# Antibody mutations at the surface of proline iminopeptidase

The target is proline iminopeptidase from Pseudomonadota.

Target sequence: MADRDPLTFGIAQRHLDALRQVFARHATIDQVLIFGSRARGTARPGSDIDLAVVAPQMTDAEFSTLWNEIDALPILFKIDLLHWDRITNPALKDNALRDGRPLGSPAPLQTKTTEHS

Starting antibody Fv, with heavy and light chains each numbered sequentially: VH: EVQLQQSGPELVKPGASVKVSCKASGYTFDNSSMYWVKQNHGESLEWIAYILPVLGETFYNQKFQGKATVTLDKSSSTAFMHLNSLTSEDSAVYYCARAYNGRTFWGQGTLVTVSA VL: QAVVTQESALTTSPGETVTLTCRSSTGAVATEYAVNWVQEKPDHLFSGLIGVENKRNPGVPARFSGSLTGDKAVLTITGAQTEDEAIYFCALRSRGIQVFGGGTKLTVL

Here is the predicted structure of the unmutated complex.
């Protein structure tokens, strides 16, 4: 089912479904973030799909497996996949923090509460 | 290296509220998940809340909805859990914990005793 | 909601190999959960023990190992020591949600 503009991020439903099927195989993924031009609403046709998995239980080995599974998908767009908990590049982390939006439904069971600093 | 330092024990009366703190050190605080766990006097463990700081969101176990409220101070790398309307059933040890790269790390626990 | 089952108590002797098990009521543990083992020493001292892919927390002796088989997780202590007397919990986690087993009290005599 296609969502309105910000929840689909200019991504065809068949591609969203394919991505979600891969993510569903990894119980260590707590959330998937989309960032970059698609999250900002400034994507052009053919824009990259920039994703980060929030997965503190995911090991580097499992992330490599996930990356290969995503890379193997028959999706024409470039998919940049990051492990949020392991990002070391400051510019990349800043982009994800600034632009990051949840890809799909967020809450599994309970009512959300916003954190304050 | 990674440490979760919790506030000290609390002795409180029924109906009161309590605030438990959990300070993280030795790691990057603002993008790490954290969760709270209750250890009942029968020694069973129950998860209370899961904090997702990168999105500014907290998810609660339905059993603790309205009982527990978690807040985060990113500048001090400290999470707080408020328990309200305390009864003797809330007497327990409360832990904060986090996961990283396939491992879990636990605070030392905070004993809360609700005594009439 | 999953029910996670562990042996309530086990007794072993120094030098023996002992296995603790952890099962889920809802399905295959090996494929559907991130599994962590947690040790509770006296006075409620909790520490992470074994994580995903048999990753030991810092300071955990090599005699502790974990494995996954279909519908169960197994913690093995090869050559148990008297200081291994503790309560051992498994935690099954999926997409941020975790369920704990009831804990296994291990006695080393």

All structures and binding outcomes here are computed predictions, not measurements.

## Heavy-chain edges and the light chain near target T59

Round 1. The starting design is the first parent, the design to beat. Its heavy F59 packs against target K112. Would skipping heavy F59L mean missing a better binder?

Result: Yes, it is predicted to bind better, and becomes the parent. The leucine has no steady contact, but heavy P53 now meets target V54 and W84, while heavy L55 leaves target L33. The smaller side chain may let the loop settle differently.

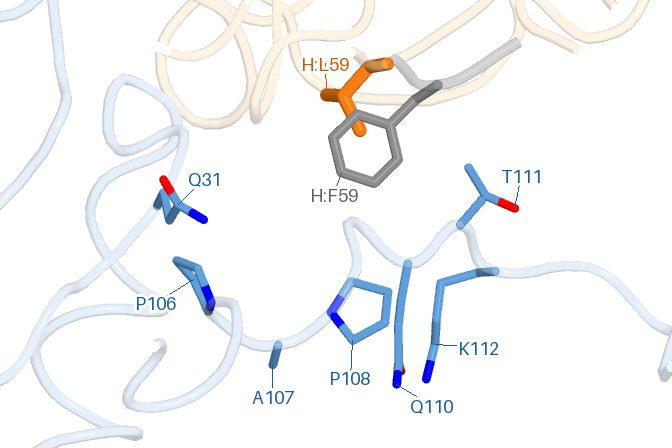
Heavy F59L near target K112, with the old side chain gray, the new one orange and target residues blue. Dashes in these pictures mark polar contacts in a single prediction; the discussion ignores those that don't recur across predictions.

Round 2. Heavy D30 grazes target K93, and light T26 has no steady contact. Is binding better after heavy D30S and light T26S?

Result: No, predicted binding is about the same, and the parent stays. Neither serine holds the target, suggesting that both positions are peripheral.

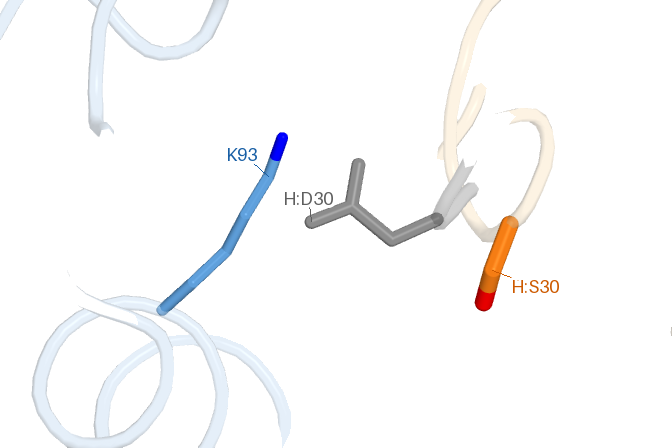
Heavy D30S beside target K93.

Round 3. Light V52 rests against target T59, while light I97 has no steady contact in this parent. Is the effect of light V52D with light I97L positive, negative or null?

Result: Negative for predicted affinity, so neither is kept. The leucine makes no steady contact, the aspartate only brushes target T59, and light E53 loses its hydrogen bond to that threonine. The aspartate is the likelier cause, though this pair cannot prove it.

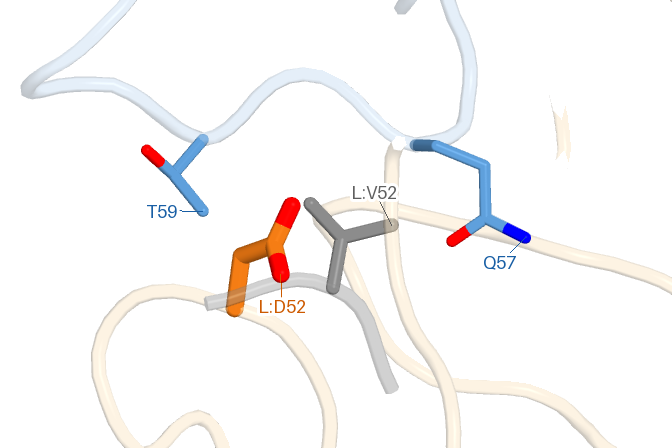
Light V52D with target Q57 and T59.

Round 4. Light R95 hydrogen-bonds to the backbone of target A24 and A27, and light V52 lies against target T59. Claim: light V52D with light R95K beats the parent. Agree or disagree?

Result: Disagree; modelled binding is far worse, and the parent stands. The lysine keeps both bonds and adds packing on target A27, but the aspartate scarcely reaches target T59, and light A34 leaves target Q57. These contacts do not explain so large a drop.

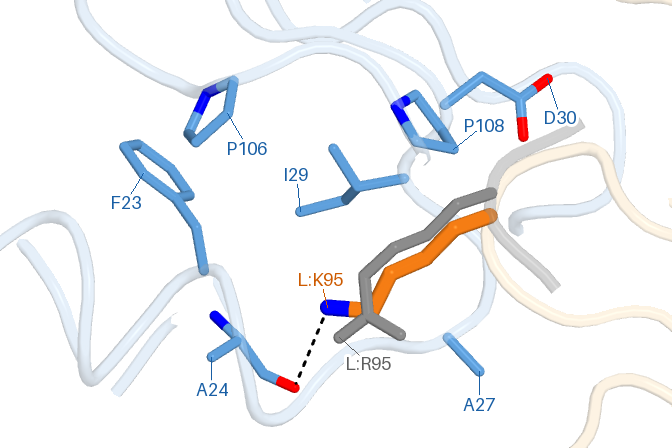
Light R95K near target A24 and A27.

Round 5. Light V52D now comes alone, replacing the valine that covers target T59. Would leaving it out cost us a better binder?

Result: No, leave it out; predicted binding declines. The packing fades, and two hydrogen bonds go: light N36 to target Q57 and light E53 to target T59. A negative charge next to light E53 probably unsettles a patch that a compact nonpolar side chain suits.

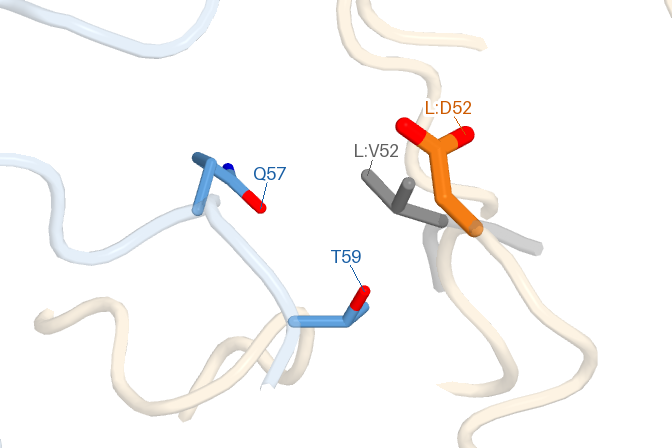
Light V52D beside target Q57 and T59.

## Around target D30 and the neighbouring loops

Round 6. Heavy Y50 hydrogen-bonds to and packs against target D30. Light R93 forms a salt bridge with the same aspartate and lies against target Q57. Do heavy Y50R and light R93M improve binding?

Result: No, the prediction is far worse, and both are discarded. Methionine keeps the packing on target Q57, but the new arginine hardly meets target D30. Despite new contacts elsewhere, that carboxylate has lost both side-chain partners, which probably explains the fall.

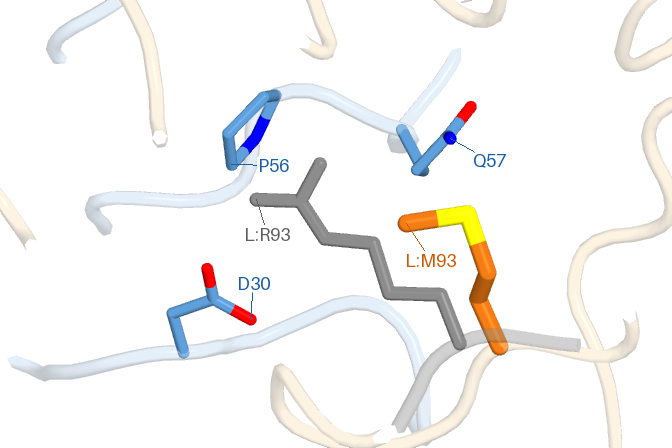
Light R93M with target D30, P56 and Q57.

Round 7. Heavy L55 packs against target P102, and heavy R103 skims target Q57. Is the effect of heavy L55F with heavy R103G positive, negative or null?

Result: Negative in the model, so the parent remains. The phenylalanine spreads across target Q31, L33 and G100 to P102, and the glycine still skims target Q57. However, heavy N31, P53 and V54 lose packing on target L97, W84 and L33, respectively. The ring may displace its neighbours, or the glycine may loosen its loop.

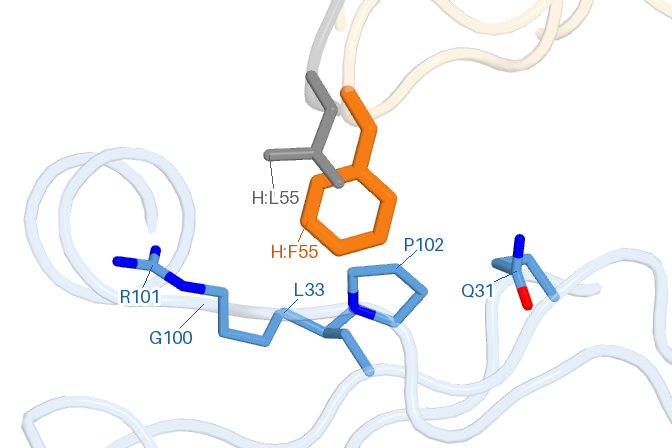
Heavy L55F among target Q31, L33, G100, R101 and P102.

Round 8. Light V52 and K55 both press against target T59. Claim: light V52Y with light K55H makes a better binder. Agree or disagree?

Result: Disagree; it is expected to bind worse and is not kept. Histidine retains the packing, but tyrosine only grazes target Q57, T59 and E62, and heavy-chain contacts rearrange. The ring may fit less snugly than valine, though its effect is not isolated.

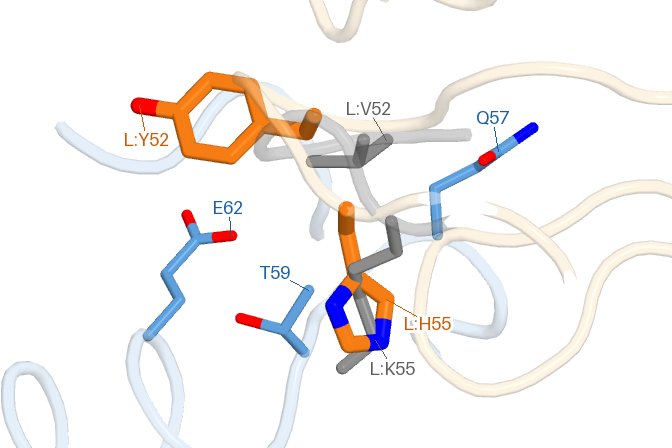
Light V52Y and K55H near target Q57, T59 and E62.

Round 9. The backbone of light G96 hydrogen-bonds to target D30. Would passing over light G96Y mean missing an improvement?

Result: No, predicted binding declines, so glycine stays. The hydrogen bond disappears, and heavy P53 loses its packing on target V54 and W84. Glycine probably allows a close backbone approach that tyrosine cannot make.

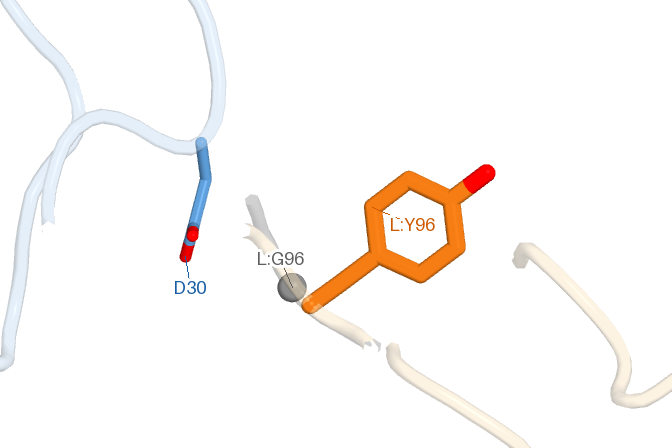
Light G96Y beside target D30.

Round 10. Heavy A99 sits against target P56 and Q57, while light R95 bonds to the backbone of target A24 and A27. Is binding better after heavy A99Y and light R95M?

Result: No, the computed outcome is far worse, with no reliable binding arrangement, and the parent is retained. Tyrosine may overfill the alanine's space, and methionine lacks a side-chain hydrogen-bond donor. Either could be responsible.

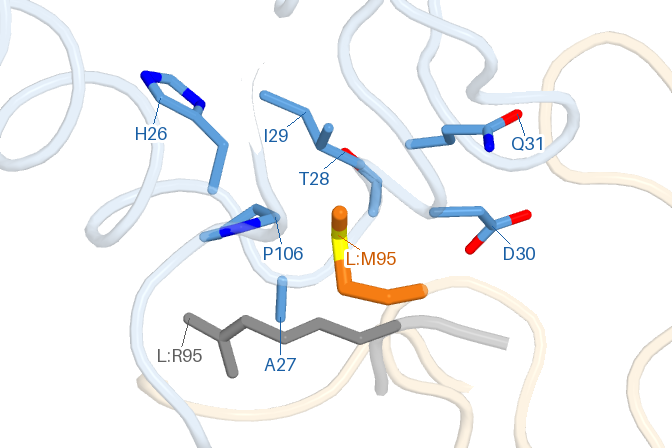
Light R95M laid onto the parent's pose, near target H26, A27 and T28.

## Light CDR3 and the interface rim

Round 11. Light R93 pairs with target D30 and packs against target Q57; light R95 holds the backbone of target A24 and A27. Is the effect of light R93H with light R95K positive, negative or null?

Result: Positive for predicted binding, and this becomes the parent. Histidine hydrogen-bonds to target D30 and still meets target Q57, so a salt bridge appears dispensable if a polar partner remains. Lysine keeps the backbone bonds and packs against target A24, A27, P106 and A107. Neither mutation earns sole credit, especially as the lysine also appeared in round 4's poor pairing.

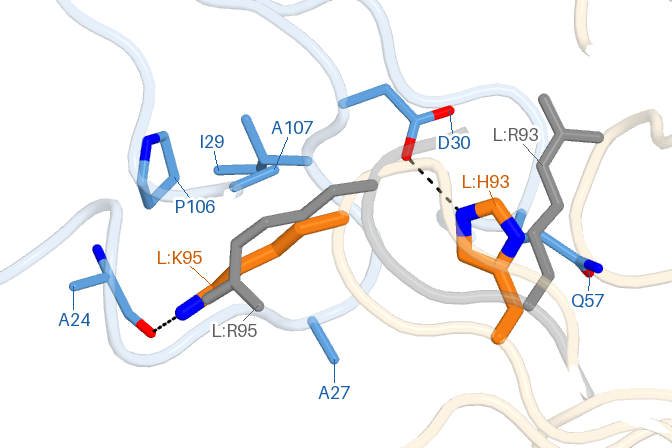
Light R93H and R95K with target A24, A27, D30, Q57, P106 and A107.

Round 12. Heavy D30 lightly touches target K93, and light I97 has no steady partner. Claim: heavy D30S with light I97L improves on the parent. Agree or disagree?

Result: Disagree; they are predicted to be about equal, so the parent stays. Serine makes no steady contact, and leucine just brushes target L109. Both positions seem to tolerate modest changes.

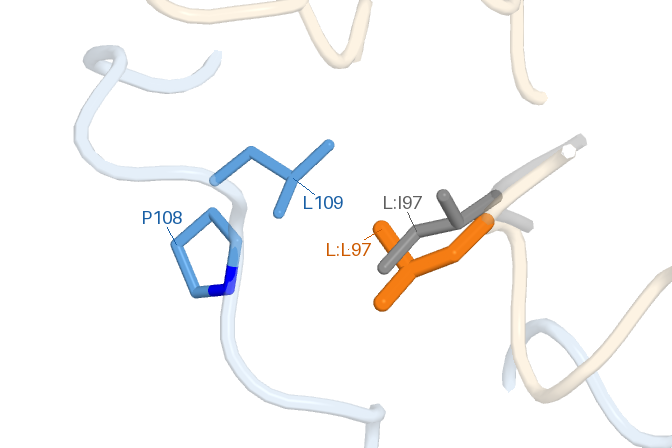
Light I97L near target P108 and L109.

Round 13. Light K95 bonds to and packs against target A24 and A27, also reaching target P106 and A107. Light I97 remains unengaged. Would omitting light K95Y with light I97L forfeit a better binder?

Result: No, modelled binding declines, and the pair is dropped. Tyrosine keeps the backbone bonds and trades target P106 for H26, while leucine grazes target Q110. Heavy N31 loses its hold on target W84. Since light I97L seemed harmless in round 12, the bulky tyrosine is the likelier cause.

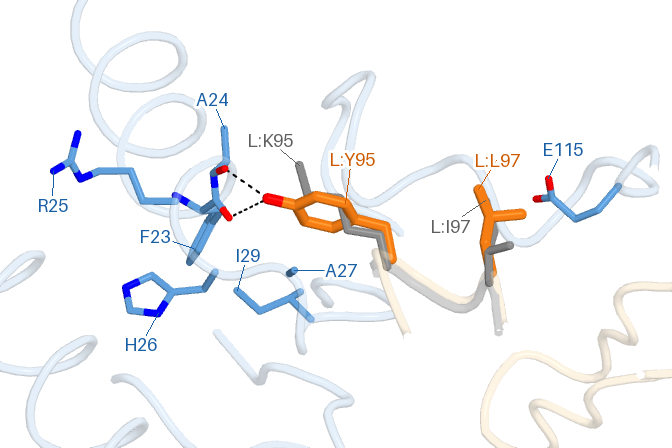
Light K95Y and I97L, shown with target A24, H26 and A27.

## Target W84, R86 and the P56–D60 loop

Round 14. Heavy N31 packs against target W84 and L97, and its backbone bonds to the tryptophan. Light E53 hydrogen-bonds to and packs against target T59. Is binding better with heavy N31D and light E53T?

Result: No, it is predicted to be far worse, and neither is adopted. The model cannot place the antibody with confidence. A charge may be unwelcome beside those hydrophobic residues, or threonine may be too short to reach target T59.

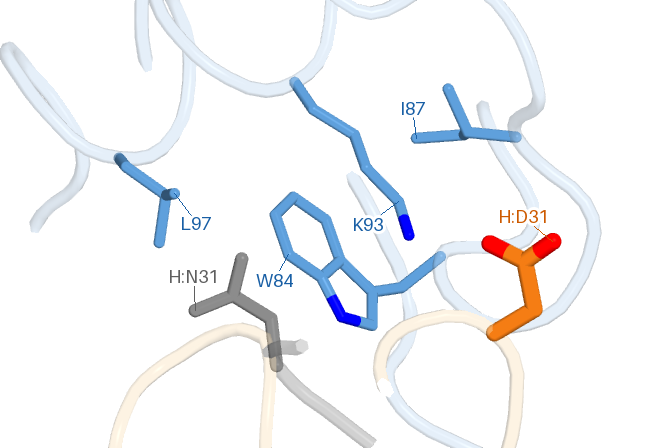
Heavy N31D laid onto the parent's pose, near target W84 and L97.

Round 15. Heavy N101 bonds to the backbone of target P56 and D60, and light E53 bonds to target T59. Is the effect of heavy N101Q with light E53M positive, negative or null?

Result: Strongly negative in the prediction, with no trustworthy pose, so the parent holds. Glutamine's extra length may misplace its amide, and methionine cannot reproduce glutamate's hydrogen bond. This round and the previous one both remove light E53, which suggests, without proving, that it matters.

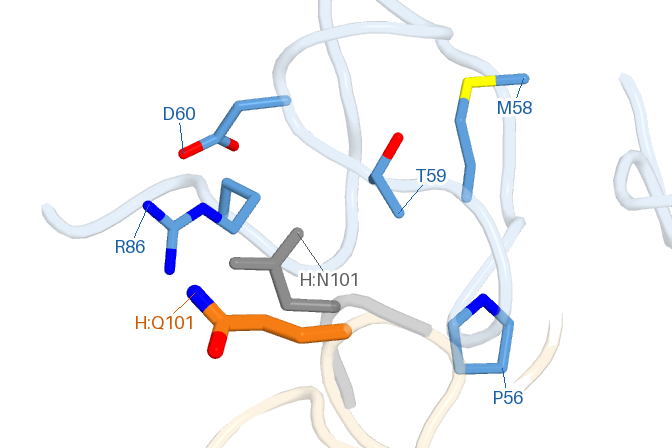
Heavy N101Q laid onto the parent's pose, near target P56, D60 and R86.

Round 16. Heavy Y100 hydrogen-bonds to and lies against target R86, while light S94 grazes target A27. Claim: heavy Y100D with light S94N is a better binder. Agree or disagree?

Result: Agree; it is predicted to bind better and becomes the parent. Aspartate forms a salt bridge with target R86, while asparagine still only grazes target A27. Elsewhere, heavy T58 gains a backbone bond to target T113, and heavy L59 meets target K112. Charge pairing is a plausible reason, although neither mutation is tested alone.

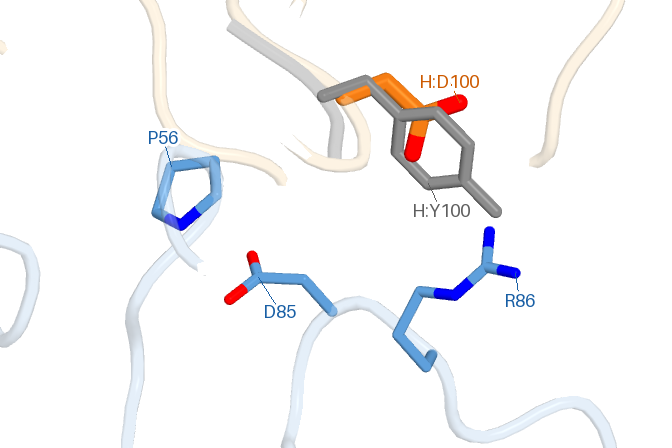
Heavy Y100D with target P56, D85 and R86.

Round 17. Heavy G102 makes a backbone-to-backbone hydrogen bond with target P56. Would setting aside heavy G102A mean missing a better binder?

Result: No, expected binding declines, and glycine stays. Alanine keeps the bond and packs against target Q57, which also gains a bond from light H93. But heavy N101 loses target D60, and the heavy T58 and L59 contacts from round 16 vanish. Even a methyl group may shift this closely fitted loop.

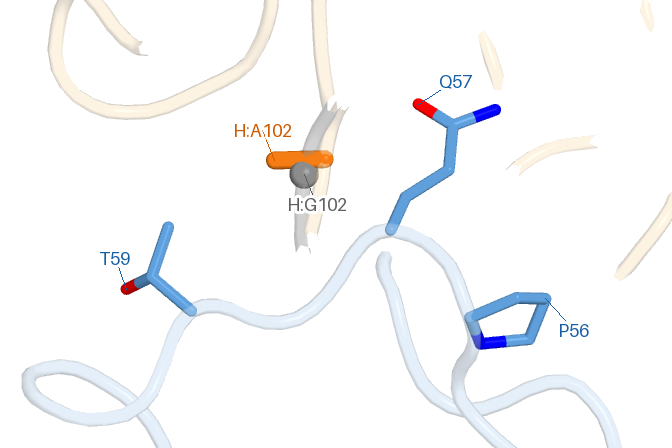
Heavy G102A beside target P56, Q57 and T59.

## What the target wants

The best design comes from round 16 and carries heavy F59L and Y100D with light R93H, S94N and R95K. It is predicted to bind far better than the start, with a confidently modelled interface.

Final sequence: VH: EVQLQQSGPELVKPGASVKVSCKASGYTFDNSSMYWVKQNHGESLEWIAYILPVLGETLYNQKFQGKATVTLDKSSSTAFMHLNSLTSEDSAVYYCARADNGRTFWGQGTLVTVSA VL: QAVVTQESALTTSPGETVTLTCRSSTGAVATEYAVNWVQEKPDHLFSGLIGVENKRNPGVPARFSGSLTGDKAVLTITGAQTEDEAIYFCALHNKGIQVFGGGTKLTVL

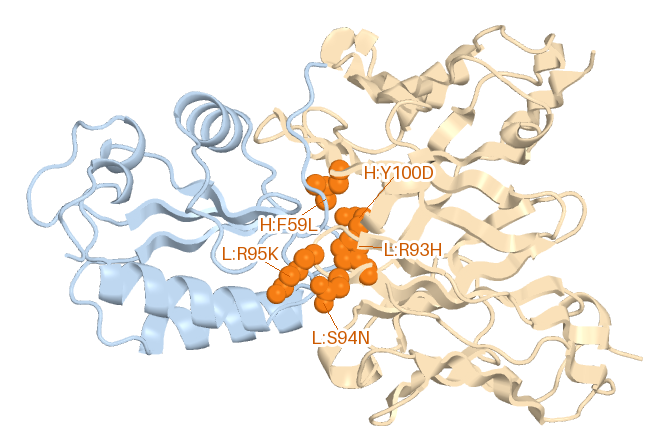
The final complex, with the target pale blue, the binder pale orange and side chains that differ from the start as orange spheres.

The predictions favor surrounding target D30 with hydrogen-bond donors: heavy Y50, light H93 and the backbone of light G96. They favor an acidic heavy D100 opposite target R86, and a slender, basic light K95 beside target A24 and A27.

Along target P56 to D60, the preferred designs keep small heavy A99 and G102, polar heavy N101 and light N36, and compact light V52 beside the hydrogen-bonding light E53. Heavy V54 and L55 supply nonpolar packing around target L33, W84 and P102, with neutral heavy N31 against target L97. Leucine is favored over phenylalanine at heavy 59.

The clearest things to avoid, each tested alone, are aspartate at light 52, tyrosine at light 96 and alanine at heavy 102. Paired mutations also caution against stripping target D30 of its partners, replacing light E53, or introducing large aromatic rings where smaller side chains already fit.